# Substitutions in a helical minibinder against gamma-crystallin S

Gamma-crystallin S is a structural protein of the eye lens. Its site in this run was made of loops and short helical stretches, where methionine, proline, leucine and histidine side chains lay among charged groups.

Target sequence: MFKTGNRITFYEGKNFQGCRYESDRDCLDFHTDLSRCNSIRVENGIWVVYEQPNFAGNMYVLTHGEYPEYHCWMGLNDRVSSCKSIQLIGGDKCQIQLFEKGDFSGQMHESAEDCPSVMEKFHLPEIHSCKVLDGAWVFYEHPNFRGKQYFLERGEYSKPMEWGAATPLVQSFRHIAE

The starting design was a 67-residue minibinder that laid two helices across this surface.

Starting sequence: MSPARKGREQYIEELREYYKLAETWVEKLAEHLKNLDDPEDRELAIAYAKLILRPMQSMAELLKALQ

The predicted pose of the binder on its target:
């Protein structure tokens, strides 16, 4: 049976050289299969790749294309050890609530569209909790979708650690489409 | 241009963006520091002071990783 859905291939060397690991589904830990990752091909689907096993460490959302070295996904090193396939179920609906304080307290802001500057739109220097009501989203620490990124799916996040962040700094965000 | 140079150039472009961002936020901080008797200006000065730290840290991380 051929899988015509999601596909990603991780390569040990730059320019798709050396040992490789291919996946069509979430993988909690492929470090023993591939200890270094210097290039990636995303043949189908949208993927989140993680520096450490179990969806830990820095993460990067990758779309269809070729990434011939880790600078191409803005990575800081050649460690990639786990991955998720992003499942976009339902229509184009997206909605997220942002809270000034942890545990969904303080002033609340709501958005159904991408935000290239959280400070400009909401005068909000930090996001301490959030609720993803619809869609899948990416938080970015800097405006214009730059800096460290954090993937969020539908759910409630009572503190930054729950979306994988060490700090409450989020200055842009966008929904994942397609 | 080779794929490796394109990847490295993305780092260099990002470094420039972080510099511009920090510069913009320092300028906004400076404007609010002129009116510290106003509570709203004090709150915004605190906000921009916090924001400035992260693009500088991001620059340092990229510089360490630049090949």
């Amino acid at each position: 049976m051929f899988k015509t859905g999601n596909r990603i291939t991780f390569y040990e060397g730059k320019n798709f050289q050396g040992c490789r690991y291919e996946s069509d589904r979430d993988c909690l830990d492929f470090h023993t299969d591939l200890s270094r990752c210097n290039s990636i091909r995303v043949e189908n689907g949208i993927w989140v790749v993680y520096e450490q096993p179990n969806f830990a460490g820095n993460m990067y959302v990758l779309t269809h294309g070729e990434y011939p070295e880790y600078h191409c996904w803005m990575g800081l090193n050649d460690r990639v050890s786990s991955c998720k396939s992003i499942q976009l179920i339902g229509g184009d609906k997206c909605q997220i609530q942002l809270f000034e304080k942890g545990d969904f307290s303080g002033q609340m802001h709501e958005s159904a569209e991408d935000c290239p500057s959280v400070m400009e739109k909401f005068h909000l220097p930090e996001i301490h909790s959030c609720k993803v009501l619809d869609g899948a989203w990416v938080f970015y620490e800097h405006p214009n979708f730059r800096g460290k990124q954090y993937f969020l799916e539908r759910g409630e996040y009572s503190k930054p650690m729950e979306w994988g962040a060490a700090t409450p700094l989020v200055q842009s965000f966008r929904h994942i489409a397609e | 241009m080779s794929p490796a140079r394109k990847g490295r150039e993305q780092y260099i472009e990002e470094l420039r963006e972080y510099y511009k961002l920090a510069e913009t936020w320092v300028e906004k901080l400076a404007e609010h520091l002129k009116n510290l008797d106003d509570p709203e200006d004090r709150e915004l000065a605190i906000a921009y002071a916090k924001l400035i730290l992260r693009p500088m840290q991001s620059m340092a991380e990229l510089l360490k990783a630049l090949q």

The structures and the effect of every substitution were predicted by computer, not measured. Each step began from the best design so far, called the parent, and was compared with it.

## Step 1: Ala65→Ser

Binder Ala65, near the end of helix 2, rested against target Leu76. With serine there, predicted affinity fell sharply, and the starting design remained the parent. The variant could not be placed reliably on the target, so its contacts were unknown. A hydroxyl may have been costly beside a leucine side chain, which cannot hydrogen-bond to it.

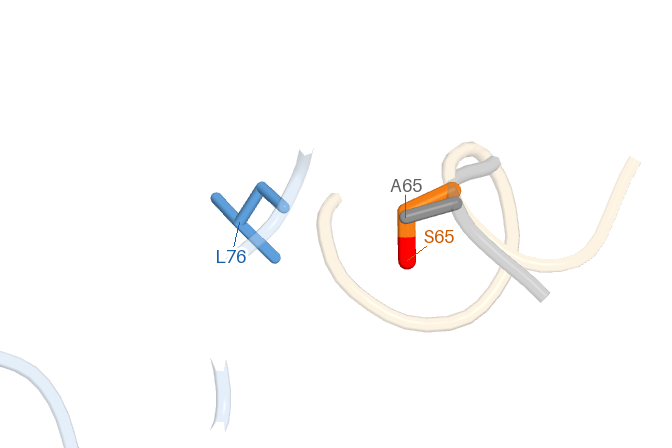
Ala65→Ser overlaid on the parent's pose beside target Leu76, with the old side chain gray, the new one orange and the target blue. The close-ups each come from a single predicted structure, whose polar contacts are dashed; a bond that most other predictions lack is treated as absent in the text.

## Step 2: Glu17→Gly

In helix 1, binder Glu17 lay against target Arg146. The glycine variant was a poorer predicted binder and was dropped. Its position on the target was uncertain. Glycine removed an acidic side chain near the arginine and also tends to loosen helices, and either effect could have contributed.

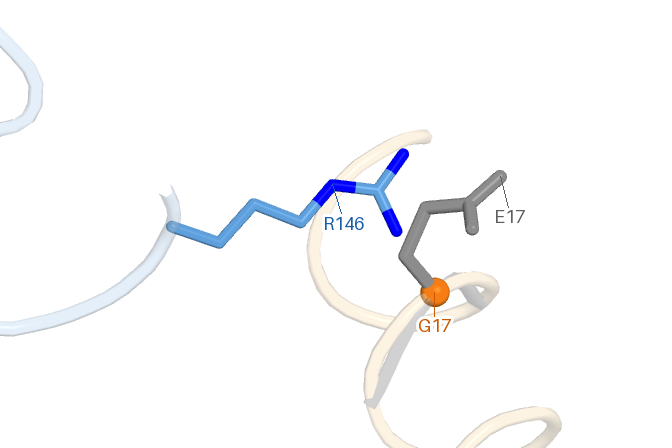
Glu17→Gly next to target Arg146.

## Step 3: Gln10→Leu

Binder Gln10, in helix 1, only grazed target His71, Cys72 and Met74. Leucine raised predicted affinity, and this variant became the parent. Leu10 packed against Cys72, while the backbone of binder Gly7 gained a hydrogen bond to target Glu69 and binder Pro3 lost contact with target Pro68. A nonpolar side chain probably suited the cysteine better than a loosely engaged amide had.

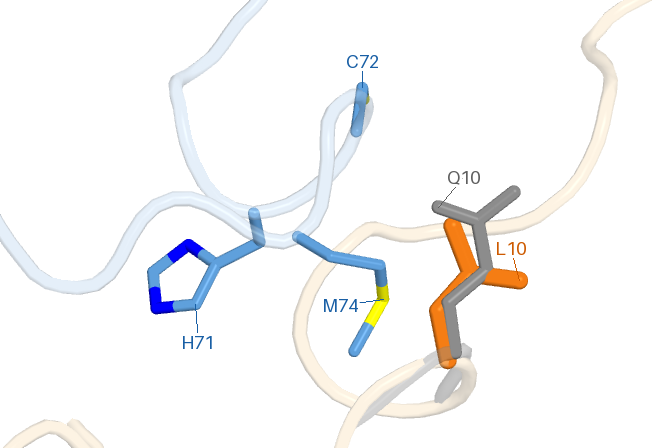
Gln10→Leu with target His71, Cys72 and Met74.

## Step 4: Tyr11→His

Binder Tyr11, in helix 1, sat against target His71 and Met74 and hydrogen-bonded to the backbone of target Gly75. Histidine was predicted to be damaging and was not kept. It made the same kinds of contact with the same partners, and binder Ala47 even gained packing against target Met119, so the contacts did not explain the loss. Perhaps the smaller, more polar ring filled the space less well.

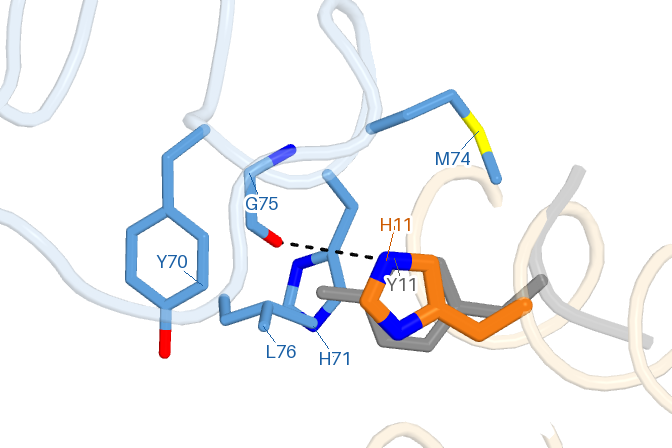
Tyr11→His among target Tyr70, His71, Met74, Gly75 and Leu76.

## Step 5: Glu14→Ile

Binder Glu14, in helix 1, touched target Met74 and Arg146 and formed a salt bridge with the arginine. Isoleucine made a much poorer predicted binder, so the parent stood.

Ile14 still touched both residues but could not pair with the charge. Binder Glu17 formed a salt bridge to Arg146 instead, while binder Glu61 lost its own to target Lys148. The likeliest reading was that neither packing nor a neighboring acid could stand in for the carboxylate at position 14.

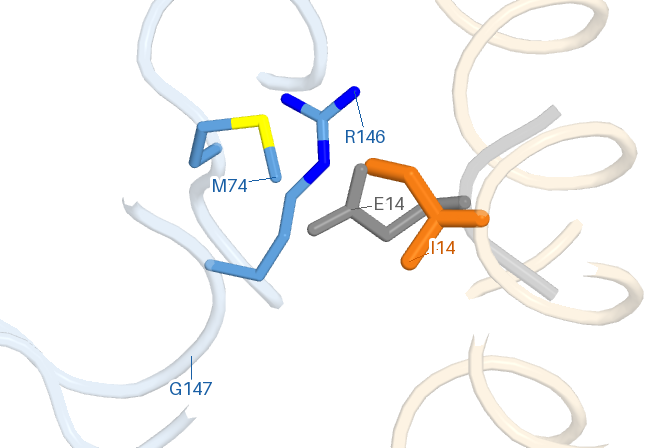
Glu14→Ile with target Met74, Arg146 and Gly147.

## Step 6: Tyr11→Arg

Arginine replaced the binder tyrosine that engaged target His71, Met74 and the Gly75 backbone. Predicted affinity dropped steeply, and tyrosine stayed. No dependable bound arrangement emerged. A flexible, charged chain was probably a poor substitute for an aromatic ring, which would also fit the milder loss with histidine.

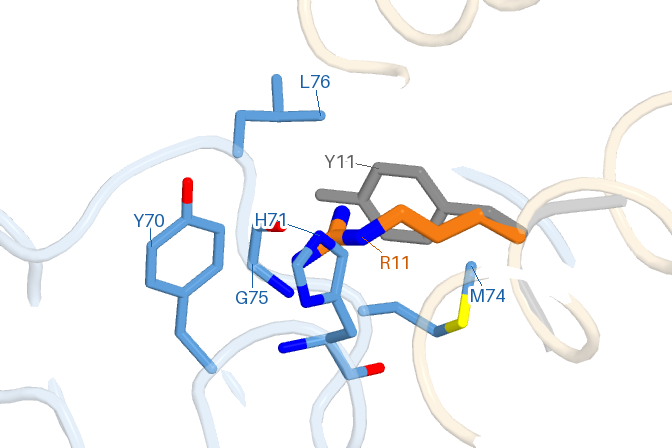
Tyr11→Arg overlaid on the parent's pose near target His71, Met74 and Gly75.

## Step 7: Tyr18→Phe

Binder Tyr18, in helix 1, leaned on target His142 and hydrogen-bonded to the backbone of target Gly147. Phenylalanine was predicted to be tolerated, with no clear gain, so the parent was retained. Phe18 kept the His142 contact but lacked the hydrogen bond, suggesting that the ring mattered more than the hydroxyl.

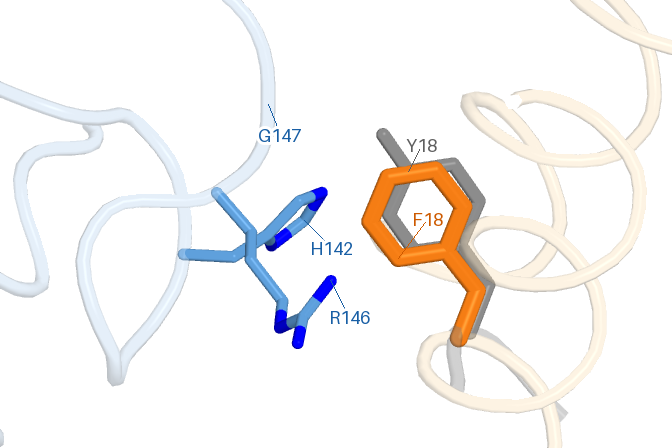
Tyr18→Phe beside target His142, Arg146 and Gly147.

## Step 8: Gly7→Ser

Early in helix 1, binder Gly7 met target Glu69 through a backbone hydrogen bond. Serine lowered predicted affinity greatly and was rejected. Yet Ser7 packed against and hydrogen-bonded to both Glu69 and target His71, so the contacts alone gave no explanation. The helix may have approached so closely here that even a small side chain was awkward to accommodate.

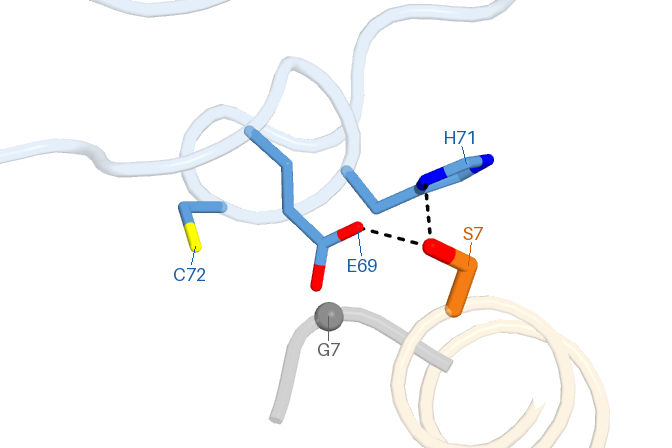
Gly7→Ser with target Glu69, His71 and Cys72.

## Step 9: Leu51→Arg

Binder Leu51, in helix 2, nestled against target Met119 and Gln171. Arginine was predicted to be severely damaging, and leucine was retained. The variant's placement was too uncertain to assign contacts. Putting a long, charged side chain where leucine had covered a methionine plausibly disrupted hydrophobic packing.

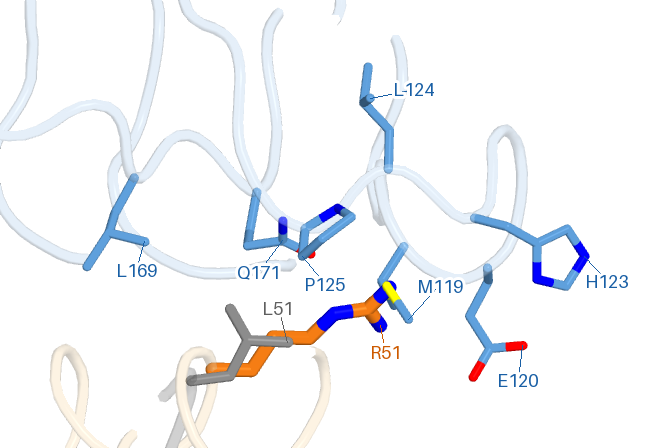
Leu51→Arg overlaid on the parent's pose among target residues including Met119, Pro125 and Gln171.

## Step 10: Glu17→Trp

Binder Glu17, still lying against target Arg146, was changed to tryptophan. The result was a far poorer predicted binder and was discarded. Trp17 touched Arg146 and target Asn144, but binder Ala65 lost contact with target Leu76. The bulky ring may have shifted the binder. Since glycine had also cost predicted affinity, losing the negative charge near Arg146 was a possible shared cause.

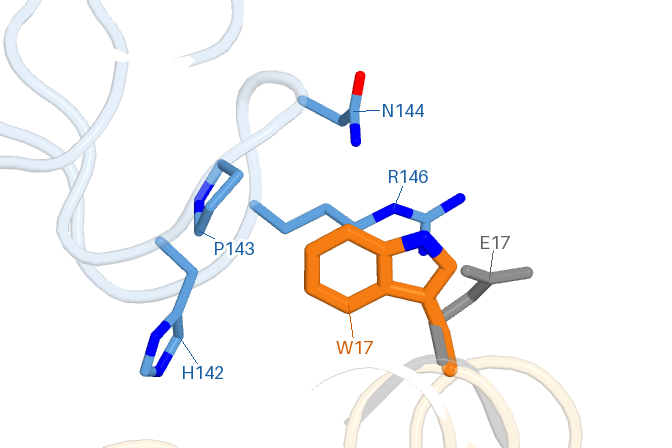
Glu17→Trp with target His142, Pro143, Asn144 and Arg146.

## Step 11: Glu14→Phe

Phenylalanine took the place of the binder glutamate that touched target Met74 and paired with target Arg146. Predicted affinity fell heavily, leaving the parent unchanged. The prediction did not settle on a trustworthy complex. With branched and aromatic hydrophobes faring similarly, the missing salt bridge looked like the common factor.

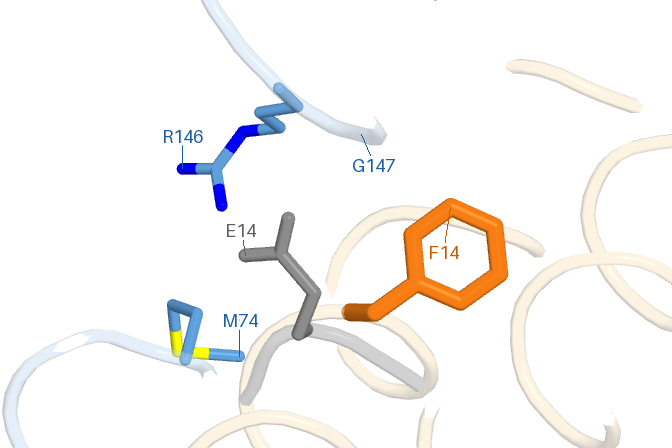
Glu14→Phe overlaid on the parent's pose beside target Met74, Arg146 and Gly147.

## Step 12: Ala65→Trp

Binder Ala65, whose methyl group met target Leu76, was exchanged for tryptophan. This was predicted to be highly damaging, and alanine stayed. The bound geometry was again unreliable. Tryptophan was probably too large and serine too polar, which pointed to a preference for a small, nonpolar, helix-favoring residue.

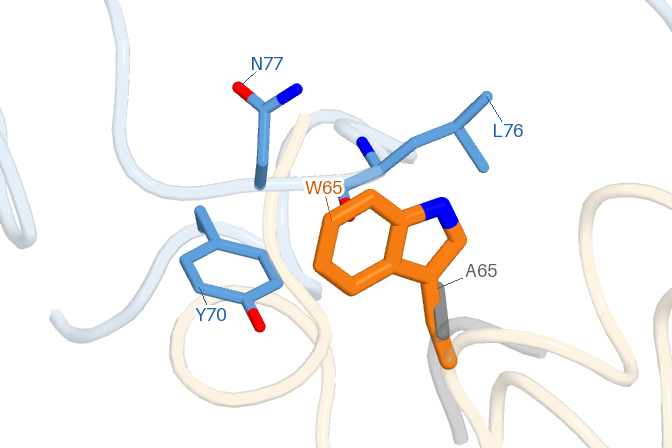
Ala65→Trp overlaid on the parent's pose near target Tyr70, Leu76 and Asn77.

## Step 13: Ser58→Thr

Binder Ser58, in helix 2, hydrogen-bonded to target His142. Predicted affinity fell with threonine, so it was not carried forward. Thr58 kept the bond and added packing against His142. Elsewhere, binder Pro3 and Tyr18 picked up target Pro68 and Arg146, respectively, but binder Glu61 lost its salt bridge to target Lys148. These mixed changes gave no clear cause, though threonine's branched shape may have fitted this part of the helix less well.

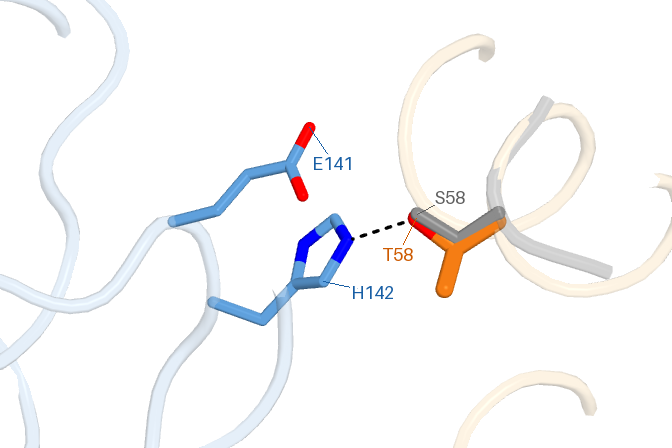
Ser58→Thr with target Glu141 and His142.

## Step 14: Pro55→Ile

Binder Pro55 sat within helix 2, against target His142. Isoleucine gave a better predicted binder, which became the new parent. Ile55 maintained the His142 contact. Binder Tyr18 gained packing against target Arg146 and binder Arg54 against target Glu141, while binder Leu21 left His142. Replacing proline restored a backbone NH and may have regularized the helix while keeping a nonpolar surface against the histidine.

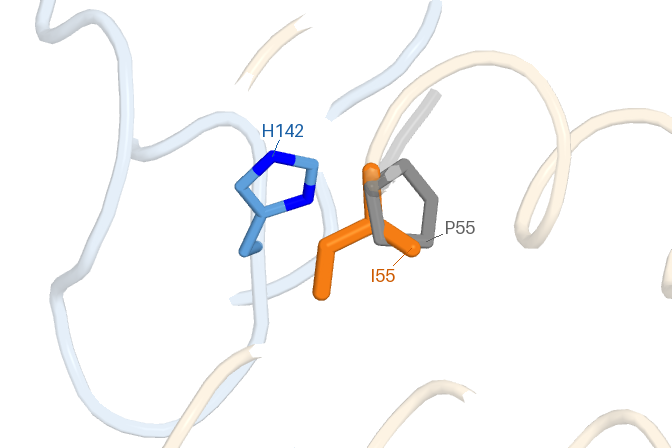
Pro55→Ile beside target His142.

## Step 15: Lys50→Tyr

Binder Lys50, in helix 2, formed a salt bridge with target Glu126. Tyrosine was predicted to be advantageous and joined Leu10 and Ile55 in the parent.

Tyr50 both hydrogen-bonded to Glu126 and packed against it. Binder Leu44 gained contact with target His123, as did binder Ala47 and Leu51 with target Met119. Binder Arg54 lost its packing and salt bridge with target Glu141 but also escaped the like charge of target Lys148. Closer seating of this stretch of helix probably outweighed the lost charge pairs.

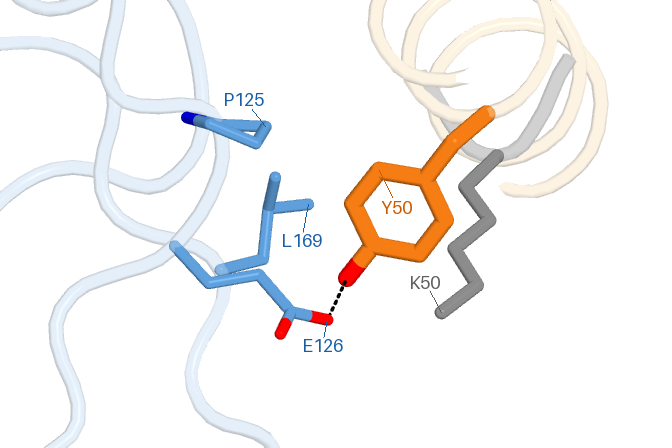
Lys50→Tyr with target Pro125, Glu126 and Leu169.

## Step 16: Glu40→Met

Near the start of helix 2, binder Glu40 made only glancing contact with target His123. Methionine caused a large fall in predicted affinity and was set aside. Met40 had no consistent partner on the target, and so small a change in contact did not account for the result. The glutamate may have helped the binder's own fold, since acidic residues often stabilize the beginning of a helix.

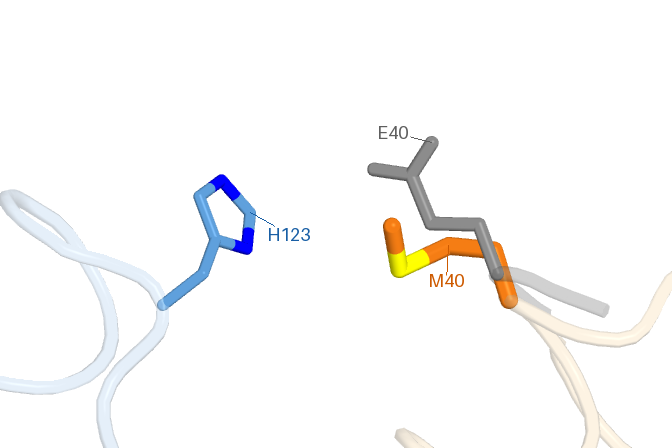
Glu40→Met near target His123.

## Step 17: Lys6→Arg

Binder Lys6, in helix 1, just brushed target Glu69. Arginine left predicted affinity about level, and the parent kept lysine. Arg6 skimmed Glu69 and target Cys72 without engaging either firmly, as might be expected of a charge-preserving substitution at the rim.

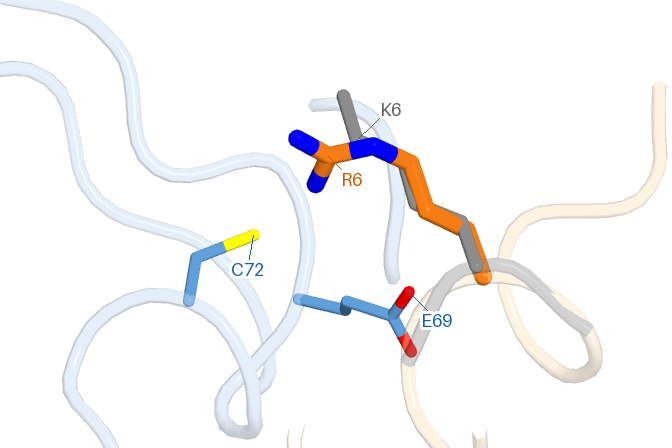
Lys6→Arg with target Glu69 and Cys72.

## Step 18: Leu21→Tyr

Binder Leu21, in helix 1, rested on target Pro143. The tyrosine variant was a comparable predicted binder and did not displace the parent. Tyr21 packed against Pro143 and target Arg146 and hydrogen-bonded to the Pro143 backbone and target Asn144. Those bonds may merely have repaid the cost of taking polar groups away from water.

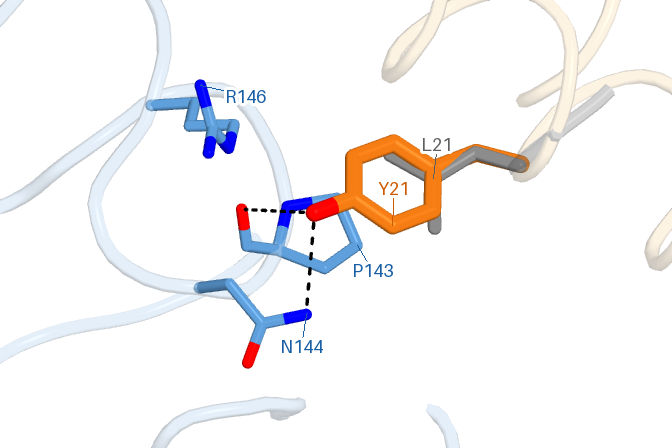
Leu21→Tyr beside target Pro143, Asn144 and Arg146.

## The final design and what the predictions favored

The best design came from step 15 and carried Gln10→Leu, Pro55→Ile and Lys50→Tyr. It was a far better predicted binder than the starting design, and its interface was modelled with confidence.

Final sequence: MSPARKGRELYIEELREYYKLAETWVEKLAEHLKNLDDPEDRELAIAYAYLILRIMQSMAELLKALQ

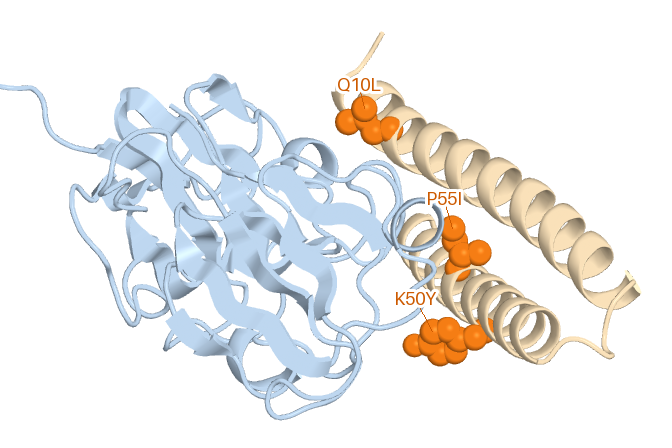
The whole final complex, with the target pale blue, the binder pale orange and the substituted side chains Leu10, Tyr50 and Ile55 as orange spheres.

On binder helix 1, the predictions favored glycine at position 7 beside target Glu69, leucine at 10 against target Cys72, and tyrosine at 11 against target His71 and Met74. Acidic side chains were preferred at 14 and 17, around target Arg146. Tyrosine or phenylalanine served at 18, against target His142, and leucine or tyrosine at 21, against target Pro143.

On helix 2, they favored tyrosine at 50 for target Glu126, leucine at 51 for target Met119, isoleucine at 55 and serine at 58 for target His142, and a small alanine at 65 for target Leu76. Glutamate was also preferred to methionine at 40, despite its marginal contact.

The predictions argued against removing the acids near Arg146, putting arginine at packing positions 11 or 51, and enlarging the small residues at 7, 58 or 65. Extra contacts alone were an unreliable guide: predicted affinity rose where a largely nonpolar side chain replaced Gln10, Lys50 or Pro55 while the binder's other anchoring residues stayed in the sequence.